The target is a YezG family immunity protein from Pararhizobium.

Target sequence: MATLDSPAEIYNHVFDALLMLPEGDWLEIHLHADVDDGSVGLTADYRTNTDSTENLDVRKLDHSVSKAIRDLRRIMAGSTGKEWTKAHFLLKRSGEYSVHFD

Starting nanobody (VHH), numbered sequentially along the chain: QVQLQESGGGLVQAGGSLRLSCAASGHTDILIVMGWFRQAPGKEREFVGAIDTRDGSTSYADSVKDRFTISRDNAKNTVYLEMNNLKPEDTAVYYCAAFFLLGLDVTAASSYNYWGQGTQVTVSS

Predicted complex (target, then binder):
């Protein structure tokens, strides 16, 4: 089993898991994470080509996603000193992506 | 999920040619890059070449430039590696790999989320 040691590996893992959740055509997938010392809270949704937003059931995500997000926070704290509590993962159908931290 | 399966490996004499195939299945429409890596005994996995699924542009490691060609079929689910003028130092397990995020380094194995199981290529002198 490979440990996810870099932000790129973590982003790939998180987004790969999100790809499995929509049950129809999607243009954007959003994951919102609230992270503190003891927990990760997740919500997710996706946008369709008709501008509708559909909720995604994050309980279907593998447990490794929450672990990956906590690992990311730890890695970034060690390298930047920043301890964010919120992250927003965005994946577009085009392959464009972003991750924003608060 | 995307699954990748290589085929076409085998034994070939130096100076010969061989064509590898990589068939992709599953959610293949999200793939941005498909590429080839190889690993010789006792060495680290190294980049061979890649193709961008959007515009068909290719890139290659210097060691295989002008000898290897990557192409993709019309269905966009299969990528080929045509290897010409093979040398004993090309002996390795060849892996197909793919990723779906824009902007990642195509030469870095860490960019690739999906990997095949590998196919052996042996070049005898």
């Amino acid at each position: 089993m490979a440990t996810l040691d870099s932000p790129a590996e973590i982003y790939n893992h998180v987004f790969d898991a999100l790809l499995m959740l929509p049950e129809g055509d999607w243009l954007e997938i959003h994951l919102h994470a609230d992270v503190d010392d003891g927990s990760v809270g997740l919500t997710a949704d996706y946008r369709t080509n008709t501008d509708s937003t559909e909720n995604l059931d994050v309980r279907k995500l593998d447990h490794s996603v929450s672990k990956a997000i906590r690992d990311l926070r730890r890695i970034m704290a060690g390298s930047t000193g920043k301890e964010w509590t919120k992250a927003h993962f965005l994946l577009k159908r085009s392959g464009e992506y972003s991750v924003h931290f608060d | 999920q995307v699954q990748l399966q290589e085929s076409g490996g085998g034994l070939v004499q130096a100076g010969g040619s061989l064509r590898l195939s990589c068939a992709a299945s599953g959610h293949t429409d999200i793939l941005i890059v498909m590429g080839w890596f190889r690993q010789a005994p006792g060495k680290e996995r190294e980049f061979v070449g890649a193709i961008d699924t959007r515009d068909g542009s290719t890139s290659y490691a210097d060691s295989v430039k002008d000898r290897f060609t990557i192409s993709r079929d019309n269905a966009k689910n299969t990528v080929y590696l045509e290897m010409n003028n093979l040398k004993p130092e090309d002996t390795a397990v060849y892996y197909c790999a793919a990723f779906f995020l824009l902007g990642l380094d195509v030469t870095a194995a860490s960019s690739y989320n999906y990997w095949g199981q590998g196919t052996q290529v042996t070049v005898s002198s």

All structures and binding effects described here are computed predictions rather than measurements.

The first design makes the change F100W in the nanobody's CDR3, and predicted binding is greatly reduced from the starting baseline. F100 rests against target F15, D16 and L19, whereas the W100 variant cannot be placed on the target with confidence. The larger indole may not fit the space that the phenyl ring occupies.

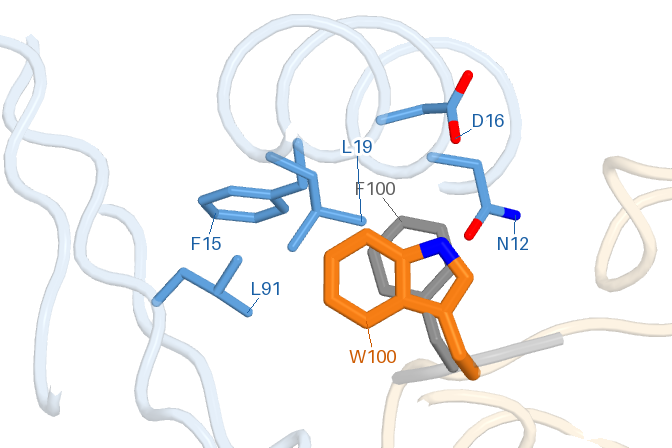
F100W beside target N12, F15, D16, L19 and L91, with the old side chain gray, the new one orange and target residues blue. Throughout, dashed lines are the polar contacts of just the one model drawn; the description keeps to bonds found in a majority of the models.

With F100Y, predicted affinity is lower. Y100 keeps contact with target F15 and L19, reaches L91 and hydrogen-bonds to the backbone of D16, but the binder's neighboring L101 loses its packing against target Y11 and N12. Accommodating the hydroxyl may shift the loop at a cost that the new bond does not repay. F100 stays.

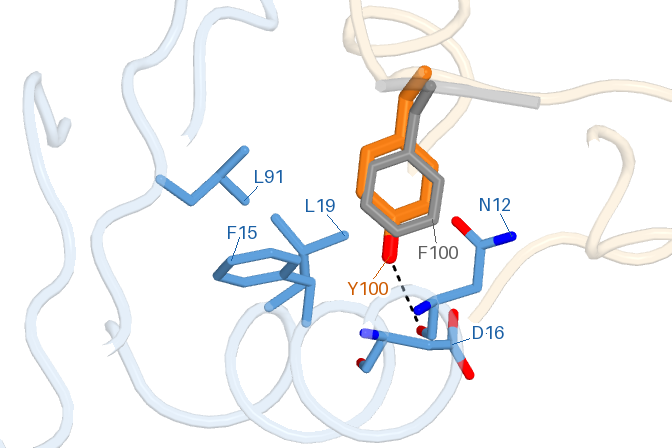
F100Y with target N12, F15, D16, L19 and L91.

S111H, further along CDR3, leaves predicted binding essentially unchanged. The hydrogen bond to target N12 survives, as it comes from the binder's backbone, and the imidazole adds contact with target A8. Elsewhere, binder S110 gains a hydrogen bond to target E9 while binder N113 loses its bond to target D16. These effects may cancel, and the change is not kept.

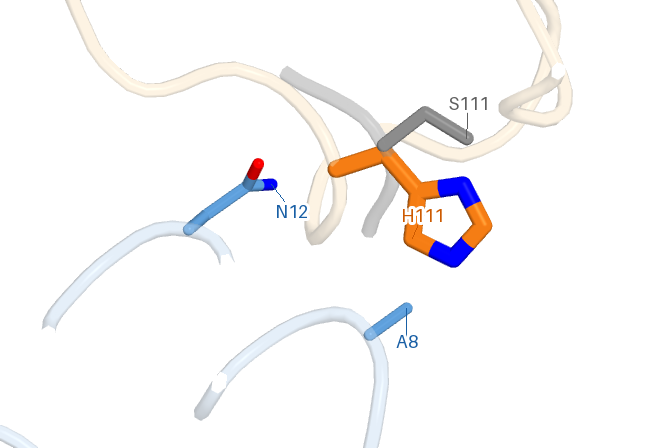
S111H near target A8 and N12.

Combining I32R in CDR1 with L104P in CDR3 gives a large predicted loss. I32 only grazes target S94 and G95, and R32 grazes S94. L104 lightly touches target N12 and Y97, whereas P104 has no lasting contact. Binder N113 also gives up its packing and hydrogen bond with target D16, bonding to the backbone of target N12 instead. Proline may reshape the loop, but this design cannot separate the two changes, and both are dropped.

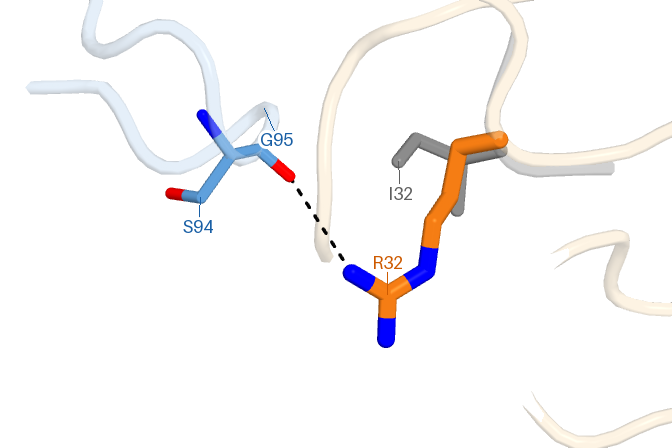
I32R beside target S94 and G95.

The next design pairs I30V in CDR1 with L101N in CDR3, and its predicted affinity is much lower. In the baseline, I30 touches target L19, and L101 sits among target Y11, N12, F15 and Y97. The variant yields no reliable model of the complex. A polar amide is plausibly a poor substitute for leucine in such aromatic surroundings, although shortening I30 may also contribute.

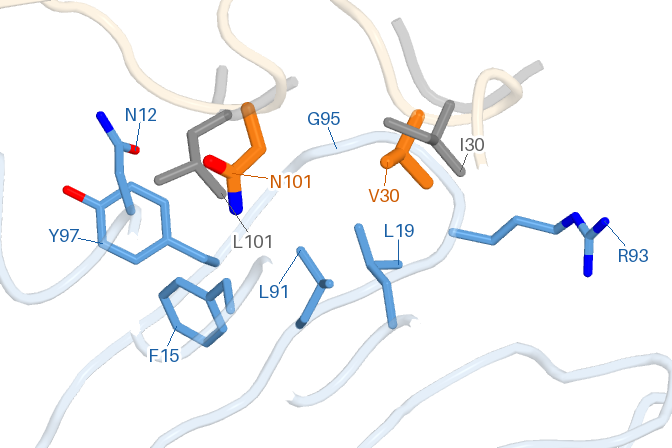
L101N and I30V with target N12, F15, L19, L91, R93, G95 and Y97.

Predicted binding is about the same after S110Y in CDR3. Like serine, tyrosine lies against target E9, and its backbone now hydrogen-bonds to target N12, while binder L101 loses contact with target Y11. The position appears to have room for a large side chain without profiting from the ring. The starting sequence remains the baseline.

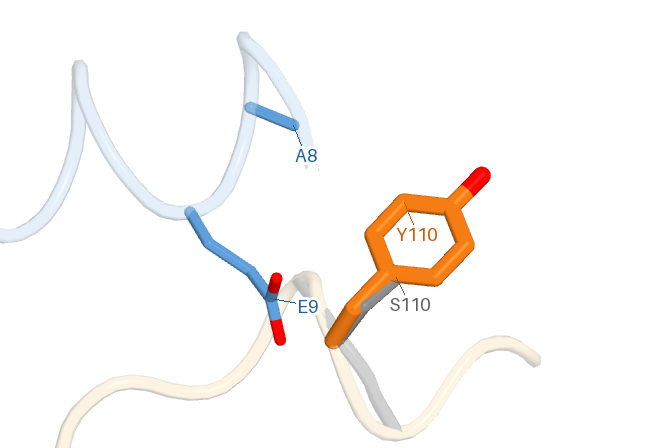
S110Y near target A8 and E9.

L101F is predicted to impair binding severely. Leucine's contacts with target Y11, N12, F15 and Y97 give way to an uncertain binding arrangement. Because phenylalanine is also hydrophobic, the result suggests that shape matters here: a branched aliphatic side chain may fit where a larger, flat ring cannot. L101 is retained.

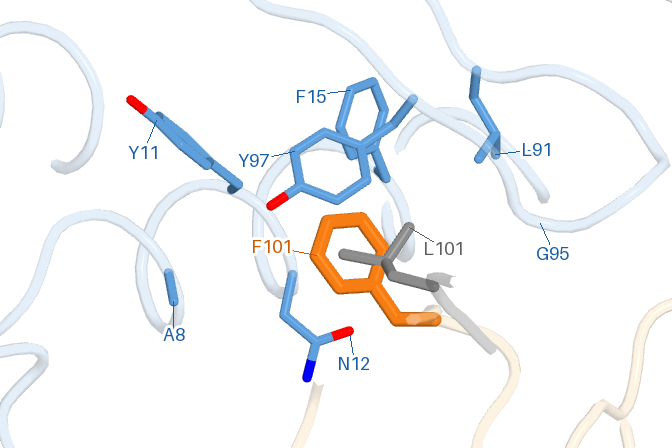
L101F among target A8, Y11, N12, F15, L91, G95 and Y97.

With S110E and N113L together in CDR3, predicted binding is improved. E110 lies against target E9 as serine does, despite their like charges. L113 keeps the packing against target N12 and D16 but cannot form asparagine's hydrogen bond to D16. Better nonpolar packing might outweigh that bond, but the contacts do not clearly explain the gain, and neither change can be credited alone. Both enter the new baseline.

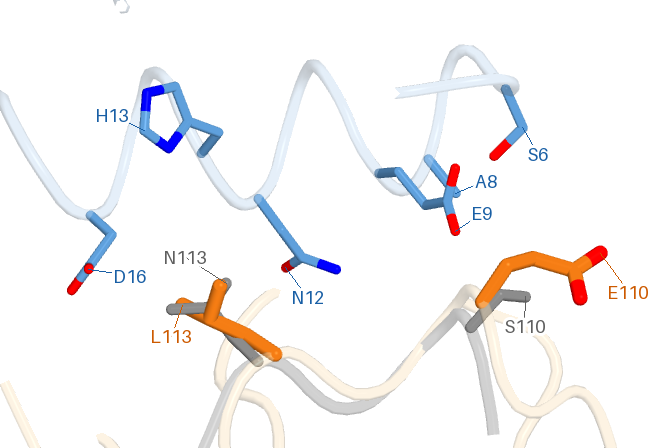
N113L and S110E with target S6, A8, E9, N12, H13 and D16.

Adding the CDR3 changes L102H and Y114W to this baseline lowers predicted affinity sharply. H102 preserves leucine's backbone-to-backbone hydrogen bond with target G95 and its contact with E96, but no longer packs against G95. Y114 both rests against target D16 and hydrogen-bonds to it, whereas W114 scarcely reaches it. Either loss could matter, and a new backbone hydrogen bond from binder E110 to target N12 does not compensate. Neither change is kept.

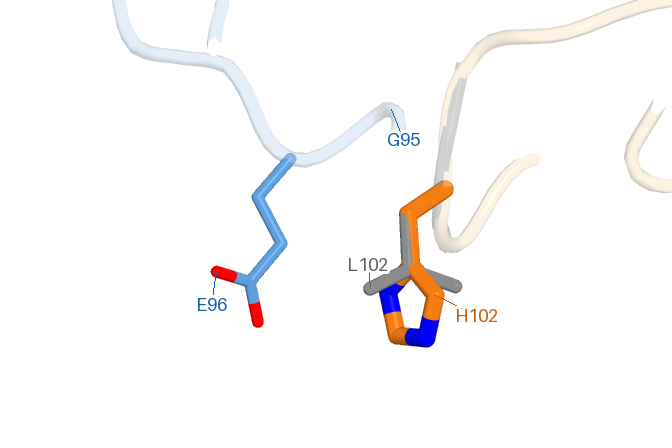
L102H beside target G95 and E96.

A design carrying F100L and L101A shows a large predicted loss. In the baseline, F100 contacts target F15, D16, L19 and now L91, while L101 contacts target Y11, N12, F15 and Y97. With both side chains made smaller, no dependable complex emerges. The pair probably leaves too little nonpolar surface to cover this patch, though the share of each change is unknown.

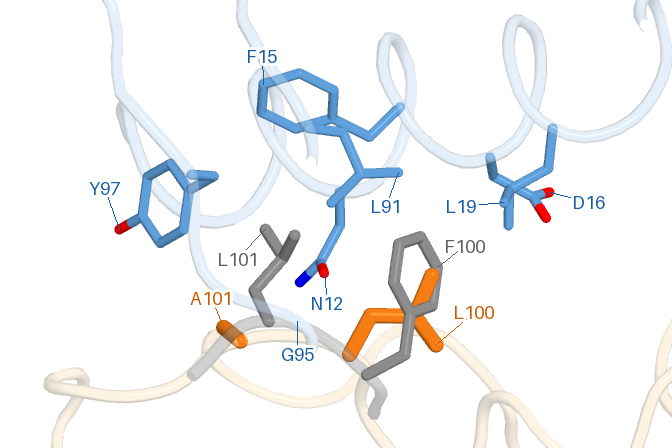
F100L and L101A laid onto the baseline's pose, with target N12, F15, D16, L19, L91, G95 and Y97.

F100E with L113T also greatly reduces predicted binding. The nanobody's position becomes uncertain, so the new residues cannot be assigned contacts. Glutamate would bring a negative charge next to the target's hydrophobic F15 and L19 and its acidic D16, and threonine would offer less surface than leucine to target N12 and D16. Either could contribute, and the baseline stands.

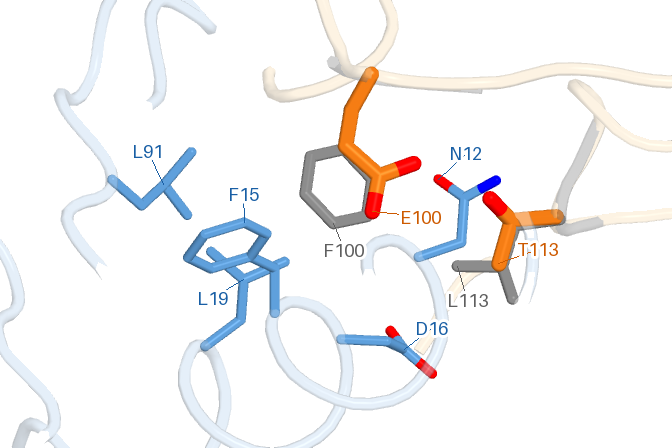
F100E and L113T laid onto the baseline's pose, with target N12, F15, D16, L19 and L91.

For L113F alone, predicted affinity is much lower. The ring keeps leucine's contacts with target N12 and D16 and extends to H13, while binder F100 loses contact with target L91. These differences do not readily explain so large an effect. One possibility is that a rigid, bulky nonpolar ring sits poorly against this polar stretch of helix.

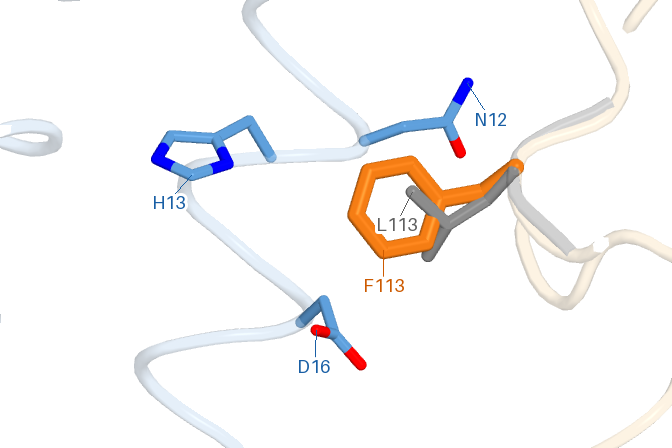
L113F against target N12, H13 and D16.

L113R, at the same position, is predicted to improve binding. Arginine retains the contacts with target N12 and D16, packs against and hydrogen-bonds to H13, and forms a salt bridge with D16. The backbone of binder E110 also gains a hydrogen bond to target N12. Both F113 and R113 reach target H13, and both cost binder F100 its contact with target L91, so their opposite outcomes probably reflect arginine's flexibility, charge and hydrogen bonding. The baseline now carries E110 and R113.

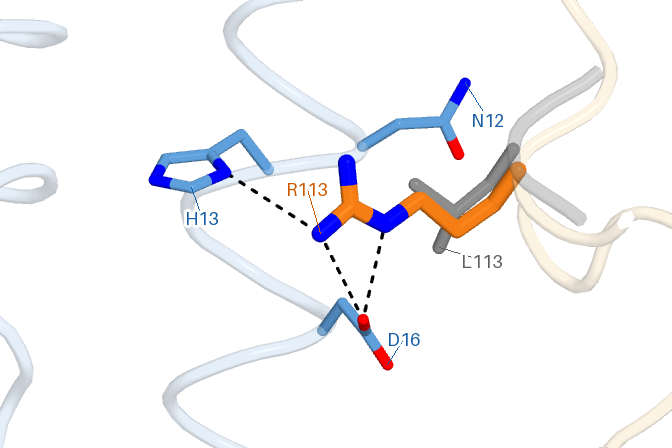
L113R against target N12, H13 and D16.

L104P, this time on its own, produces a large predicted loss. In the current baseline L104 lies against target Y97, but proline makes no persistent target contact. The effect spreads along CDR3: L101 loses target Y11, and E110 loses both its packing against target E9 and its backbone bond to target N12. Proline's constrained backbone probably distorts the loop, which may also account for the earlier result with I32R.

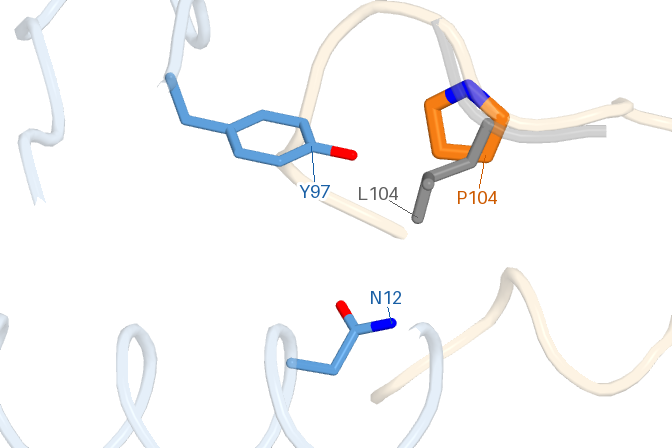
L104P near target N12 and Y97.

With L104R, predicted binding is again greatly reduced. Arginine keeps the contact with target Y97 and adds hydrogen bonds to N12 and Y97. However, binder F100 trades target F15 and D16 for L91, R93 and G95, and binder L101 loses target Y11. The new bonds seem to come at the expense of the central hydrophobic packing. Leucine, which may help hold that packing in place, is retained.

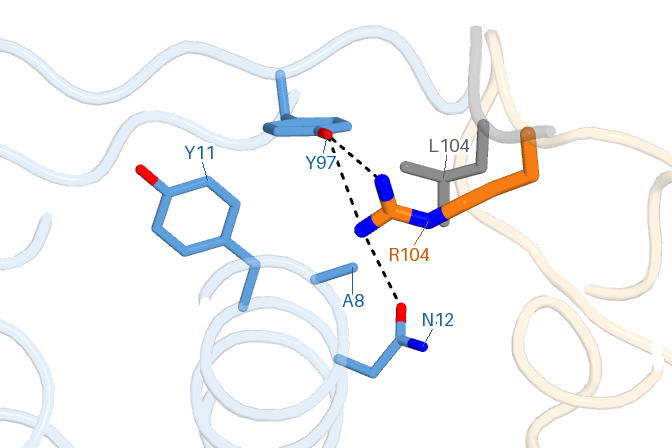
L104R with target A8, Y11, N12 and Y97.

The CDR3 pair Y112P and Y114E is predicted to impair binding strongly. Position 112 only brushes target N12 before and after, while E114 loses tyrosine's packing and hydrogen bond with target D16. The hydrogen bonds from binder E110 to target N12 and from binder R113 to target H13 disappear, as does the contact of binder H27 with target M20, although binder I32 gains packing against target G95. Repulsion between E114 and target D16, loop strain from proline, or both may be responsible. The baseline is unchanged.

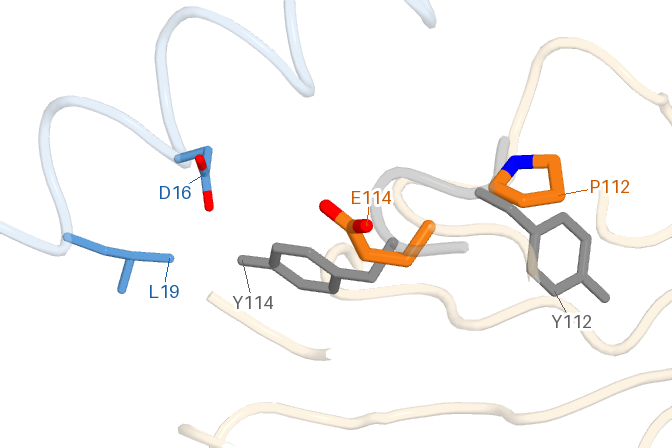
Y114E and Y112P with target D16 and L19.

Pairing I32T in CDR1 with F100V in CDR3 gives much lower predicted affinity. T32, like isoleucine, makes only glancing contact with target S94 and G95. V100 merely skims target L19 and G95, in place of phenylalanine's packing against F15, D16 and L19. Valine appears too short to span this patch, although its effect is not isolated from that of I32T. Neither change is adopted.

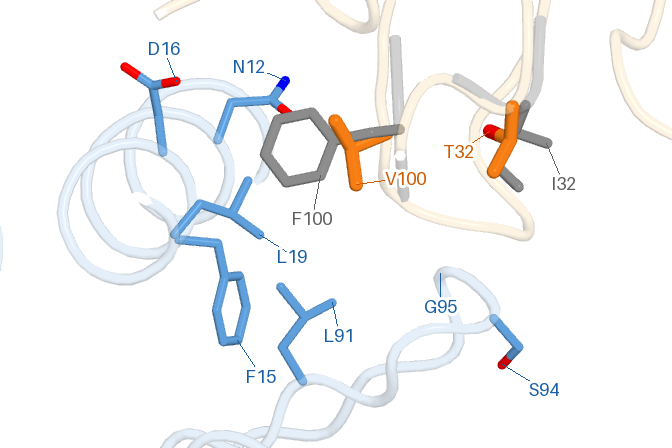
F100V and I32T with target N12, F15, D16, L19, L91, S94 and G95.

The best design overall is the one produced by L113R, which differs from the starting nanobody by S110E and N113R. Its predicted binding is greatly improved over the start, and its interface is modelled with confidence.

Final sequence: QVQLQESGGGLVQAGGSLRLSCAASGHTDILIVMGWFRQAPGKEREFVGAIDTRDGSTSYADSVKDRFTISRDNAKNTVYLEMNNLKPEDTAVYYCAAFFLLGLDVTAAESYRYWGQGTQVTVSS

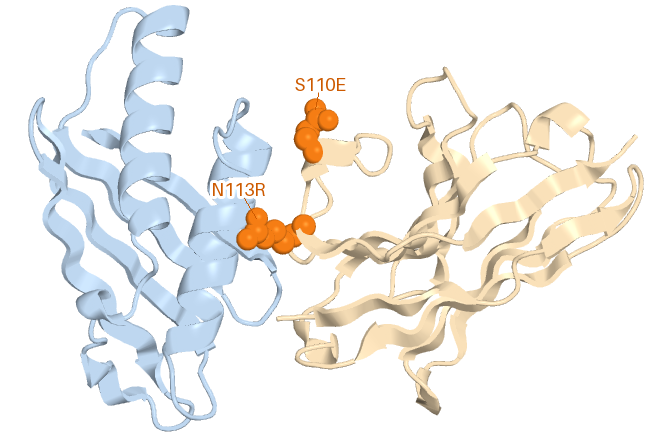
The final complex, with the target pale blue, the binder pale orange and the side chains from S110E and N113R as orange spheres.

The predictions favor a binder whose CDR3 combines closely fitted hydrophobic residues with polar partners for the target's helix. Phenylalanine at binder position 100 covers target F15, D16 and L19, and leucine at 101 sits among target Y11, N12, F15 and Y97. Binder L102 adds packing and a backbone hydrogen bond at target G95, and binder L104 lies against target Y97. At binder position 113, the preferred side chain is the long, positively charged arginine, which engages target H13 and D16. Binder Y114 also hydrogen-bonds to target D16 and appears worth keeping, although it and L102 are altered only in paired changes. Outside CDR3, binder Q1 and H27 touch target M20 and binder D29 forms a salt bridge with target R93, contacts whose importance is untested.

Binder positions 110 and 111, which bond to target N12 through their backbone, appear more tolerant, and the separate value of E110 is unresolved. The predictions argue against larger rings at 100, phenylalanine at 101 or 113, and proline or arginine at 104. Paired changes also caution against smaller or more polar side chains at 100 and 101. Added hydrogen bonds bring no predicted gain in designs that loosen the packing of binder F100 and L101 against target Y11, N12 and F15.